# Designing a minibinder for peptidylprolyl isomerase

The target is a peptidylprolyl isomerase from Planctomycetota.

Target sequence: MTTKSRPWRFIAASCCILAAGCSGLQNGVYREGLVSDSGEPGYITVQHCLIAFAGSDVNTATRTQEEAEKLATELFERAKAGEDFDQIVRDHTDDSPPGIYKMANFGFESDMSSRIPTNRVFPRDGMVGAFGDVGFKLAVGEYGLAPFHPEKSGFGWHIIKRLK

Starting binder: MDEKELEEYFSHFPPMSESGIKREAKELAKQFENLSKEEKEKIYELTKKILERLEEEEKKEGKVSSRAELFMEFLRVLLEELEKR

The two are predicted to dock like this:
């Protein structure tokens, strides 16, 4: 059996709660468990696999829209069935692997200034709408599918896993 | 900052909307406010050079990738903001 990398270690009960005016975000580490007014999490970490097609906003893609829908649906079901999603992303994404992003919900501070890419936390309202709409409704470990839509998901199909 | 660094910075963006691209270009321009006039001019000329190269490629090839199109929009907004400041 293979062992996998350890998750990041957080001190969950800690100092950020005690600091008046703290946004819950420091050096790319956000406080888990914060909840927005809508009941969604304040911050999430997701991994996604993009399946694009010729005619989408990914203009180098060559498969048809029908092929993209079929492939994305198949990969989504395989992921939910327990297949290694990181491997699915590496094998299939039309974006850049590993495709892992930290996101801040509406009303929560983002930080895109870090020179360390993995410390960046992107604002939900700066992203493709369907990507954030699916991601913020997921439980940790859950998968969602954001289908192609010309306005809300113009790149193609996003298979999204919530990591944190 | 050089051309490679700016391209790498943008290459780590998630799926961004057009309004998100414009906002991030404006925020980056704000981060340059405290630089010397000479440093700001160097950044402006770098940004202009990259954009002109990408525009020439688009004209020559008839297309660029969707990520390149978003990058060009980012650079156009950045140039506009740098001129204001």
């Amino acid at each position: 059996m293979t062992t996998k990398s350890r998750p990041w270690r957080f001190i969950a009960a800690s100092c950020c709660i005690l600091a008046a005016g703290c946004s819950g975000l420091q050096n790319g580490v956000y406080r888990e468990g914060l909840v927005s007014d809508s009941g969604e999490p304040g911050y999430i970490t997701v991994q996604h696999c993009l399946i694009a097609f010729a005619g989408s906003d990914v203009n180098t893609a060559t498969r048809t829209q029908e092929e993209a829908e079929k492939l994305a649906t198949e990969l989504f079901e395989r992921a939910k069935a327990g297949e290694d999603f990181d491997q699915i992303v590496r094998d299939h994404t039309d974006d850049s692997p590993p495709g892992i992003y930290k996101m801040a919900n509406f009303g929560f501070e983002s930080d895109m200034s870090s020179r360390i890419p993995t410390n960046r936390v992107f604002p939900r309202d700066g992203m493709v709408g369907a990507f954030g709409d699916v991601g913020f409704k997921l439980a940790v470990g859950e998968y969602g599918l954001a289908p192609f839509h010309p306005e809300k998901s113009g790149f193609g199909w996003h298979i999204i896993k919530r990591l944190k | 900052m050089d051309e490679k660094e700016l391209e790498e910075y943008f290459s780590h963006f998630p799926p961004m909307s057009e309004s998100g691209i414009k906002r991030e270009a404006k925020e980056l321009a704000k981060q340059f406010e405290n630089l010397s006039k000479e440093e700001k001019e160097k950044i402006y000329e770098l940004t202009k050079k990259i954009l002109e190269r990408l525009e020439e490629e688009e004209k020559k090839e008839g297309k660029v990738s969707s990520r390149a199109e978003l990058f060009m929009e980012f650079l156009r907004v950045l140039l506009e903001e740098l001129e204001k400041r």

All structures and outcomes here are computed predictions, not experimental measurements.

## The binder's loop and neighbouring helices

Are the binder substitutions P14E, E24D, S65K and R67E together harmful or helpful?

Prediction: Very harmful, apparently. In the starting design, P14 rests against target Y101, F122 and M127, and R67 forms a salt bridge with target D95. Reversing that charge may cause repulsion, but the candidate cannot be placed reliably, so the cause is uncertain.

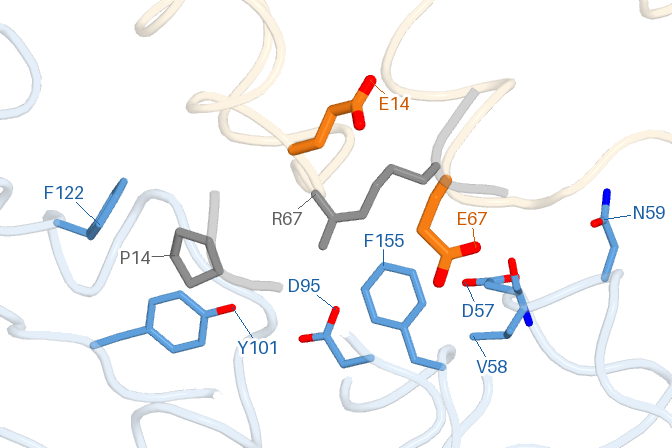
P14E and R67E overlaid on the earlier pose near target D95 and Y101, with old side chains gray, new ones orange and target residues blue. These views use one predicted model apiece and draw its polar contacts as dashes; the text goes by what most predictions agree on, which may be fewer bonds.

Relative to the starting design, does the candidate with P14Q and M16F bind more tightly or more loosely?

Prediction: Far more loosely. Both substitutions alter the loop lying against target Y101, F122 and G126. No dependable binding arrangement emerges to show which is responsible.

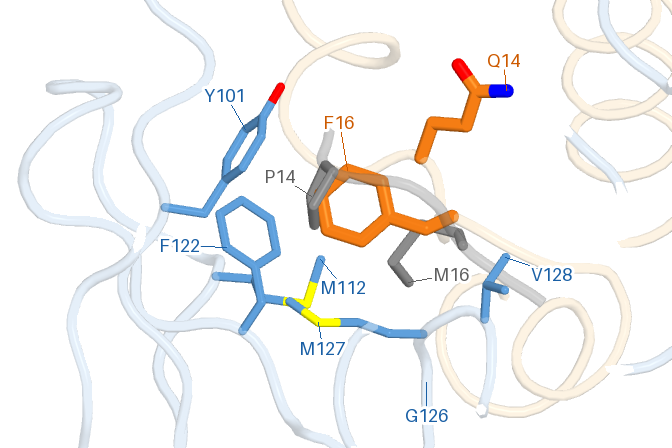
M16F and P14Q overlaid on the earlier pose near target Y101, F122 and G126.

Is the candidate with H12P and Q31N worth pursuing?

Prediction: Yes, it is expected to bind far better and becomes the current lead. Binder H12 touches only target P117, whereas P12 also reaches Y101 and F122, aromatic rings that plausibly suit proline's nonpolar ring. Binder N31 adds hydrogen bonds to target S113 and R115, so either substitution may contribute.

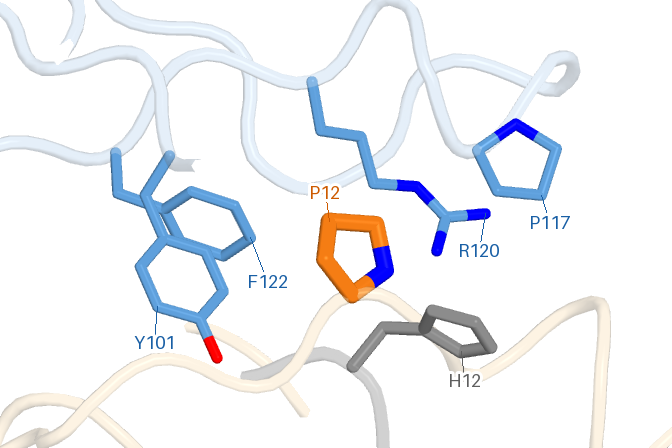
H12P beside target Y101, P117 and F122.

Do P14K and S19K compromise binding?

Prediction: Yes, modelled binding is weaker. Binder position 14 leaves target Y101, F122 and M127 for D95 and the backbone of D94, while position 19 loses its faint contact with target D125. The new contacts may not repay the lost packing in this setting.

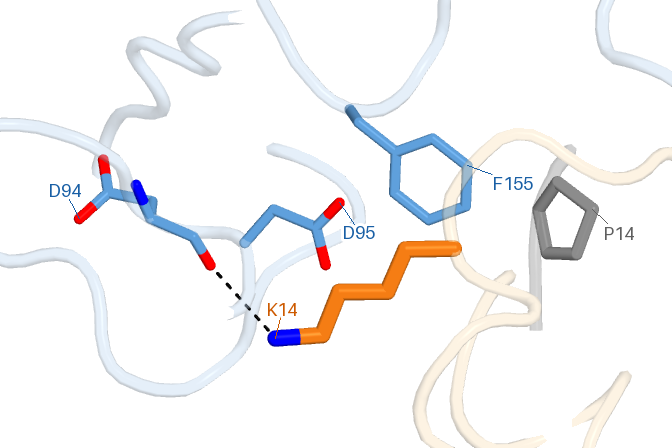
P14K beside target D94, D95 and F155.

Are M16V and R67L an upgrade over the current lead?

Prediction: No, a large downgrade. Valine lacks the reach of binder M16 toward target F122, and L67 trades the salt bridge with target D95 for contact with F155. The binder shifts, and either loss could matter.

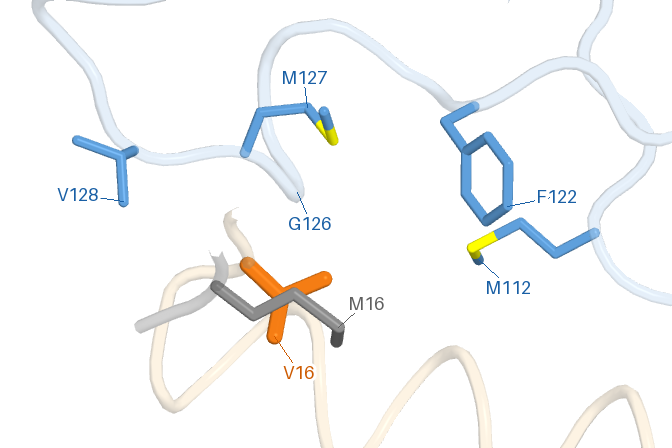
M16V near target F122, G126 and M127.

## The target's aromatic pocket and its rim

What do P14K, P15V, S17R and E24L together mean for binding?

Prediction: Greatly enhanced binding, and all four substitutions join the current lead. The binder shifts, with V15 in the pocket of target H48, Y101, M127 and F131, keeping the backbone hydrogen bond to V128. Binder K14 lies along target L50, D95 and F155, R17 adds contacts with target M127, and L24 still meets target M112. P14K also appears in the weaker S19K candidate, so its value may depend on its neighbours.

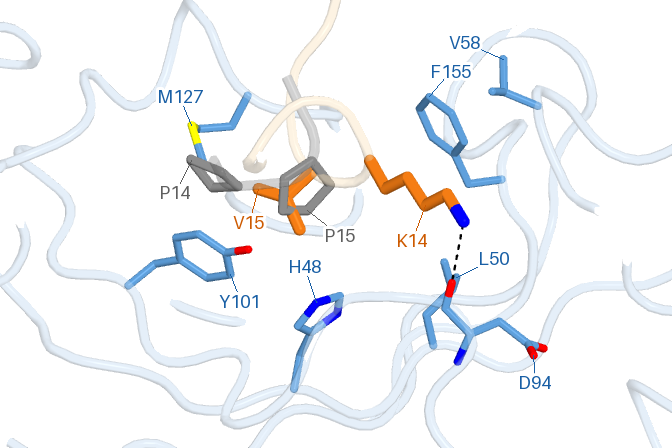
P15V and P14K among target H48, L50, D94, Y101 and F155.

Is combining V15I, S19I, L24Y and L70I harmful or helpful?

Prediction: Very harmful, apparently. Larger side chains may crowd the pocket around binder V15 or the contact between binder L24 and target M112. Without a credible model of the complex, that remains a guess.

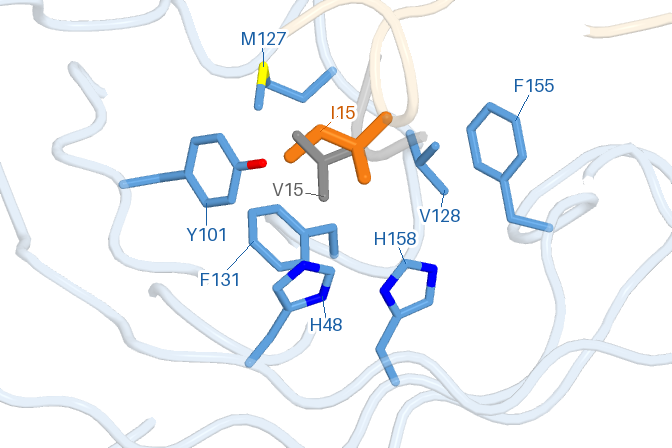
V15I near target H48, Y101 and F131.

Compared with the current lead, is the candidate with S11K and S66K a tighter or a looser binder?

Prediction: Neither; computed affinity is about the same, and the substitutions are not kept. Both serines only graze the target, while the lysines reach target S96 and D57, respectively. These peripheral contacts seem to bring little net benefit.

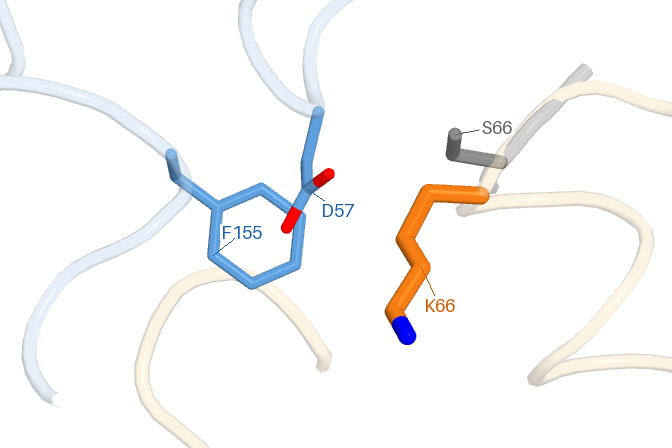
S66K with target D57 and F155.

Are M16I and R17H worth pursuing for binding?

Prediction: No, binding is expected to be far worse. Binder I16 keeps target F122 but loses M112, and H17 loses the hydrogen bond to target M127's backbone. Both salt bridges from the binder's first helix also disappear. Long, flexible side chains may fit this stretch better.

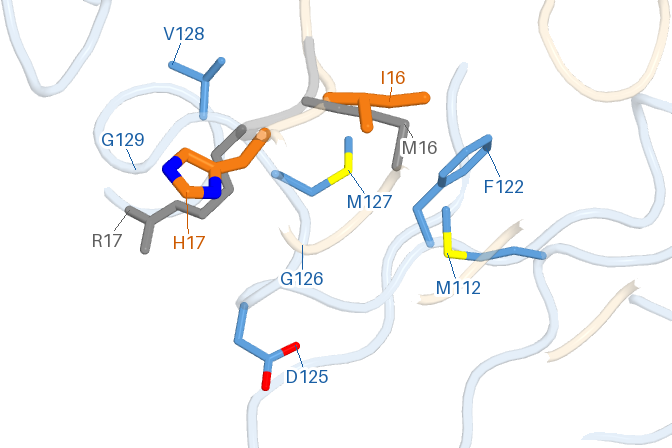
R17H and M16I near target M112, F122 and M127.

## The first helix and the target's arginines

Do E8Q, Y9F, R17Q and R23N compromise binding?

Prediction: Yes, severely. Binder E8 and R23 give up salt bridges with target R120 and D125, respectively. Phenylalanine lacks the hydroxyl that lets binder Y9 hydrogen-bond to the backbone of target S113 and S114. The binder shifts, probably reflecting several lost polar anchors.

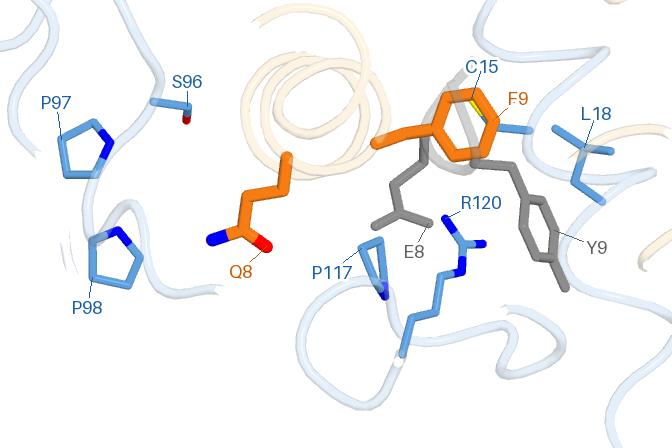
Y9F and E8Q with target C15, L18, P117 and R120.

Is pairing Y9D with R23N an upgrade over the current lead?

Prediction: No, a steep downgrade. Binder D9 gains a salt bridge with target R120 but loses tyrosine's hold on S113 and S114, and binder E8 loses its own bridge. Binder N23 again drops target S110, P123 and D125. The new charge pair apparently cannot compensate.

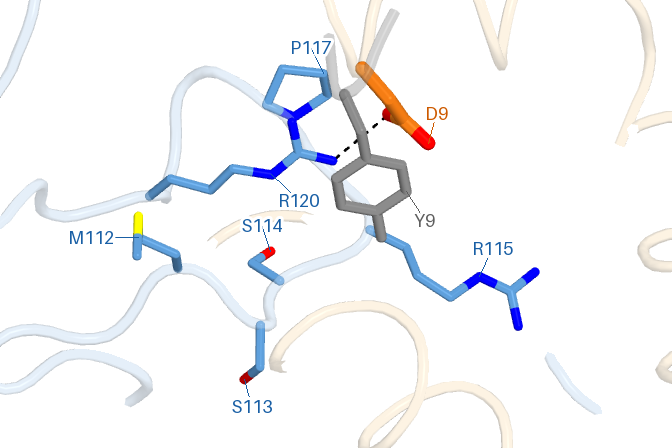
Y9D beside target S113, S114 and R120.

What is the binding consequence of E8R, Y9R, S66T and R67K?

Prediction: Greatly reduced binding. The binder shifts, losing E8's salt bridge and Y9's hydrogen bonds. The new arginines hardly engage the target, plausibly because its R115 and R120 repel them. Binder T66 remains marginal, while K67 settles against target V58.

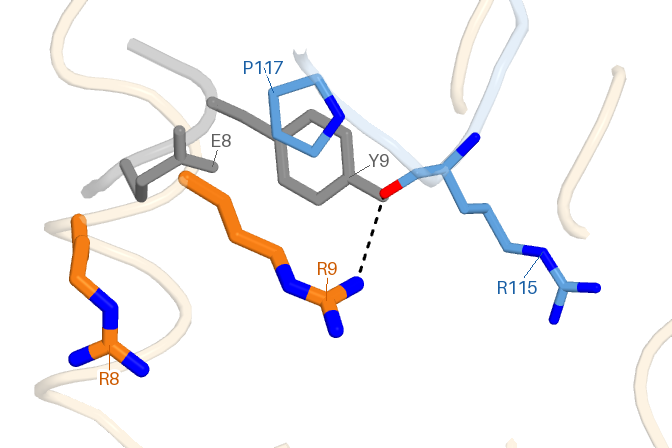
Y9R and E8R with target R115 and P117.

## The surface around target Y101 and D95

Are V15F, S19D, L28I and E39S harmful or helpful?

Prediction: Decidedly harmful, it seems. Binder F15 keeps its backbone bond but exchanges target M127 and F131 for D95, F155 and H158, suggesting the ring cannot sit where valine does. Binder I28 also withdraws from target S113, while positions 19 and 39 make little or no contact.

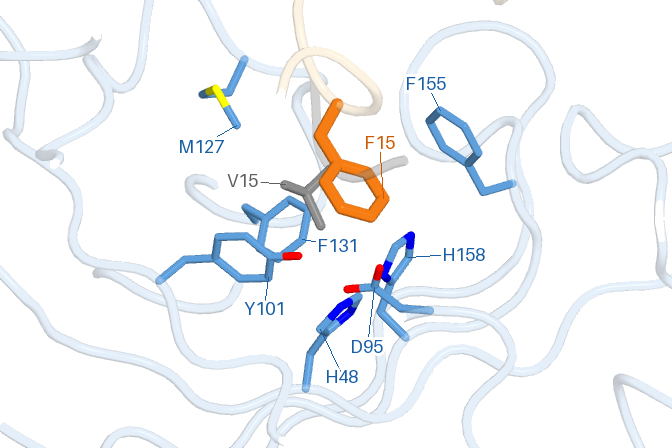
V15F among target H48, Y101, F155 and H158.

Do P12S and K14P make binding tighter or looser than in the current lead?

Prediction: Much looser. Binder S12 swaps packing against target Y101 and F122 for a hydrogen bond to R120. The restored P14 returns to target Y101 and M127, abandoning L50, D94, D95 and F155. The binder shifts, and neither substitution can be blamed alone.

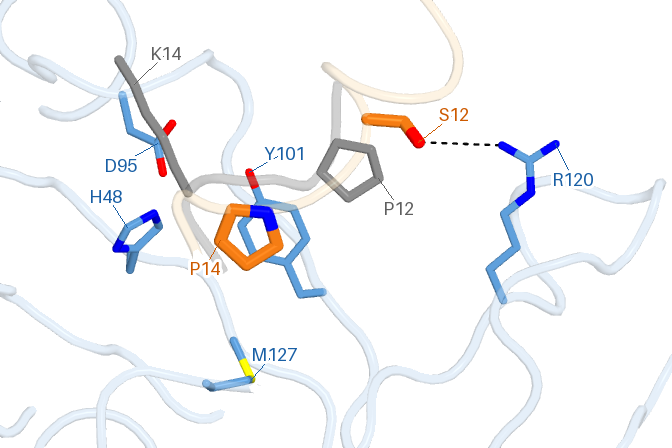
K14P and P12S near target Y101, R120 and M127.

Is the candidate with P12S and E39M worth taking further?

Prediction: No, its modelled binding is far worse. Binder S12 only brushes target Y101 and loses F122. Binder position 39 has no lasting target contact before or after, so losing the proline is the likelier cause.

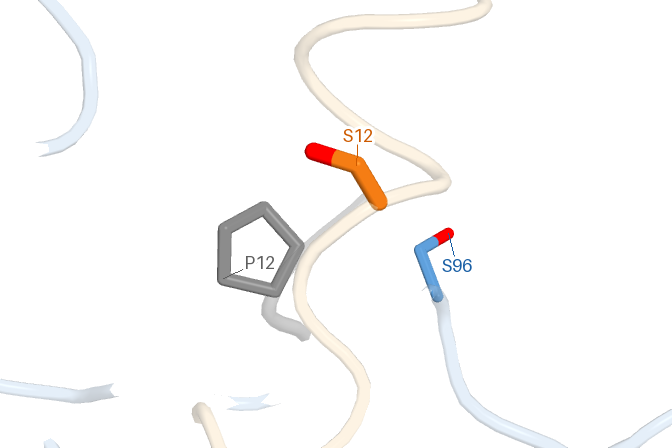
P12S with target S96.

Is binding compromised by V15R and R17V?

Prediction: Yes, badly. V15R would put a long, charged side chain into a largely nonpolar pocket, and R17V removes the side chain that bonds to target M127's backbone. Both explanations are tentative, since no trustworthy placement is found.

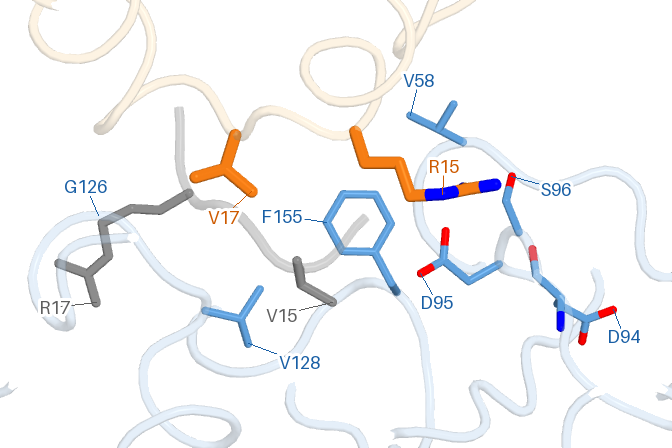
V15R and R17V overlaid on the earlier pose near target D95, G126 and V128.

Do V15A, R23E, E39M and L70V upgrade the current lead?

Prediction: No, they are a major downgrade. Binder A15 loses target H48 and M127, probably underfilling the pocket. Binder E23 loses the salt bridge with target D125 and may repel it. The binder shifts, with M39 and V70 making no stable target contact.

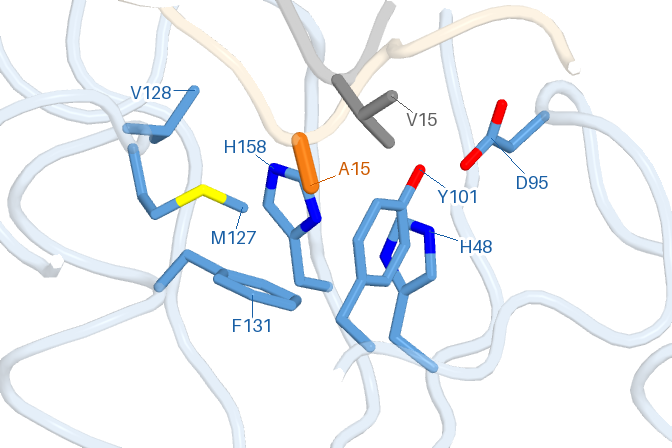
V15A among target H48, Y101, M127 and F131.

How do E5Q, K14T, R67D and L70H affect binding?

Prediction: Binding is sharply reduced. Binder Q5 loses the salt bridge with target R115, and T14 hydrogen-bonds to target D95 instead of D94's backbone. Binder D67 stays clear of the target, and H70 gains contact with target F155, seemingly too little to offset the losses.

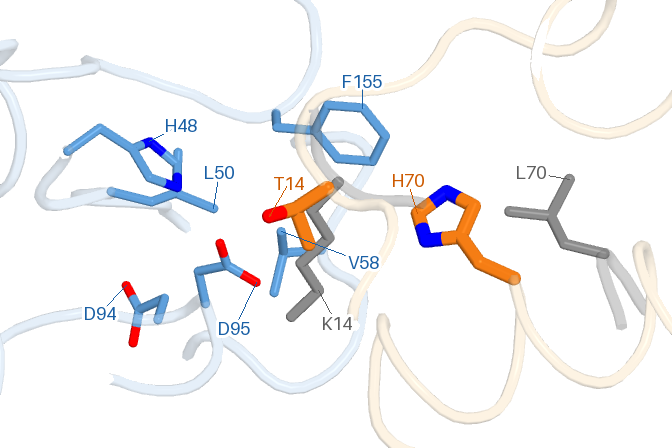
K14T and L70H near target L50, D95 and F155.

## What this target wants from a binder

The best design carries H12P, P14K, P15V, S17R, E24L and Q31N. It is predicted to bind far better than the start, with a confidently modelled interface.

Final binder: MDEKELEEYFSPFKVMRESGIKRLAKELAKNFENLSKEEKEKIYELTKKILERLEEEEKKEGKVSSRAELFMEFLRVLLEELEKR

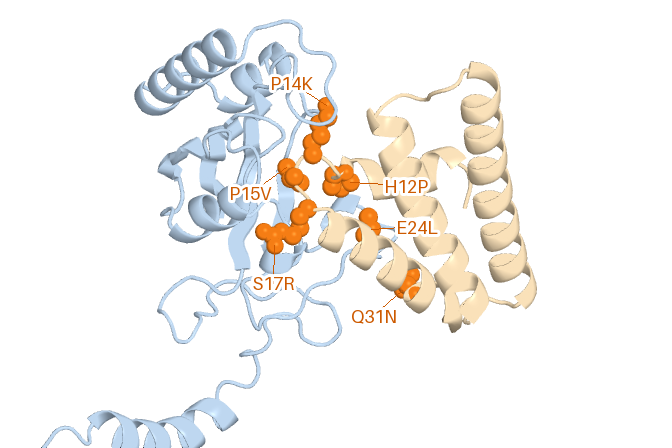
The final complex, with the target pale blue, the binder pale orange and substituted side chains as orange spheres.

The predictions favor a binder loop held by backbone hydrogen bonds to target G126 and V128, with a compact nonpolar valine at position 15 filling the aromatic pocket. Around it, they favor proline at 12 against target Y101 and F122, lysine at 14 reaching target D94 and D95, methionine at 16 spanning target M112 and F122, and arginine at 17 along target M127.

On the helices, they favor acidic E5 and E8 opposite target R115 and R120, Y9 bonding to the target backbone, and positive R23 opposite target D125. Binder L24 and N31 cover target M112 and S113.

The predictions argue against bulky, charged or tiny side chains at binder position 15, serine at 12, arginines at 8 and 9, and removing the positive charge at 23. Because every candidate combines substitutions, these single-position preferences remain inferences.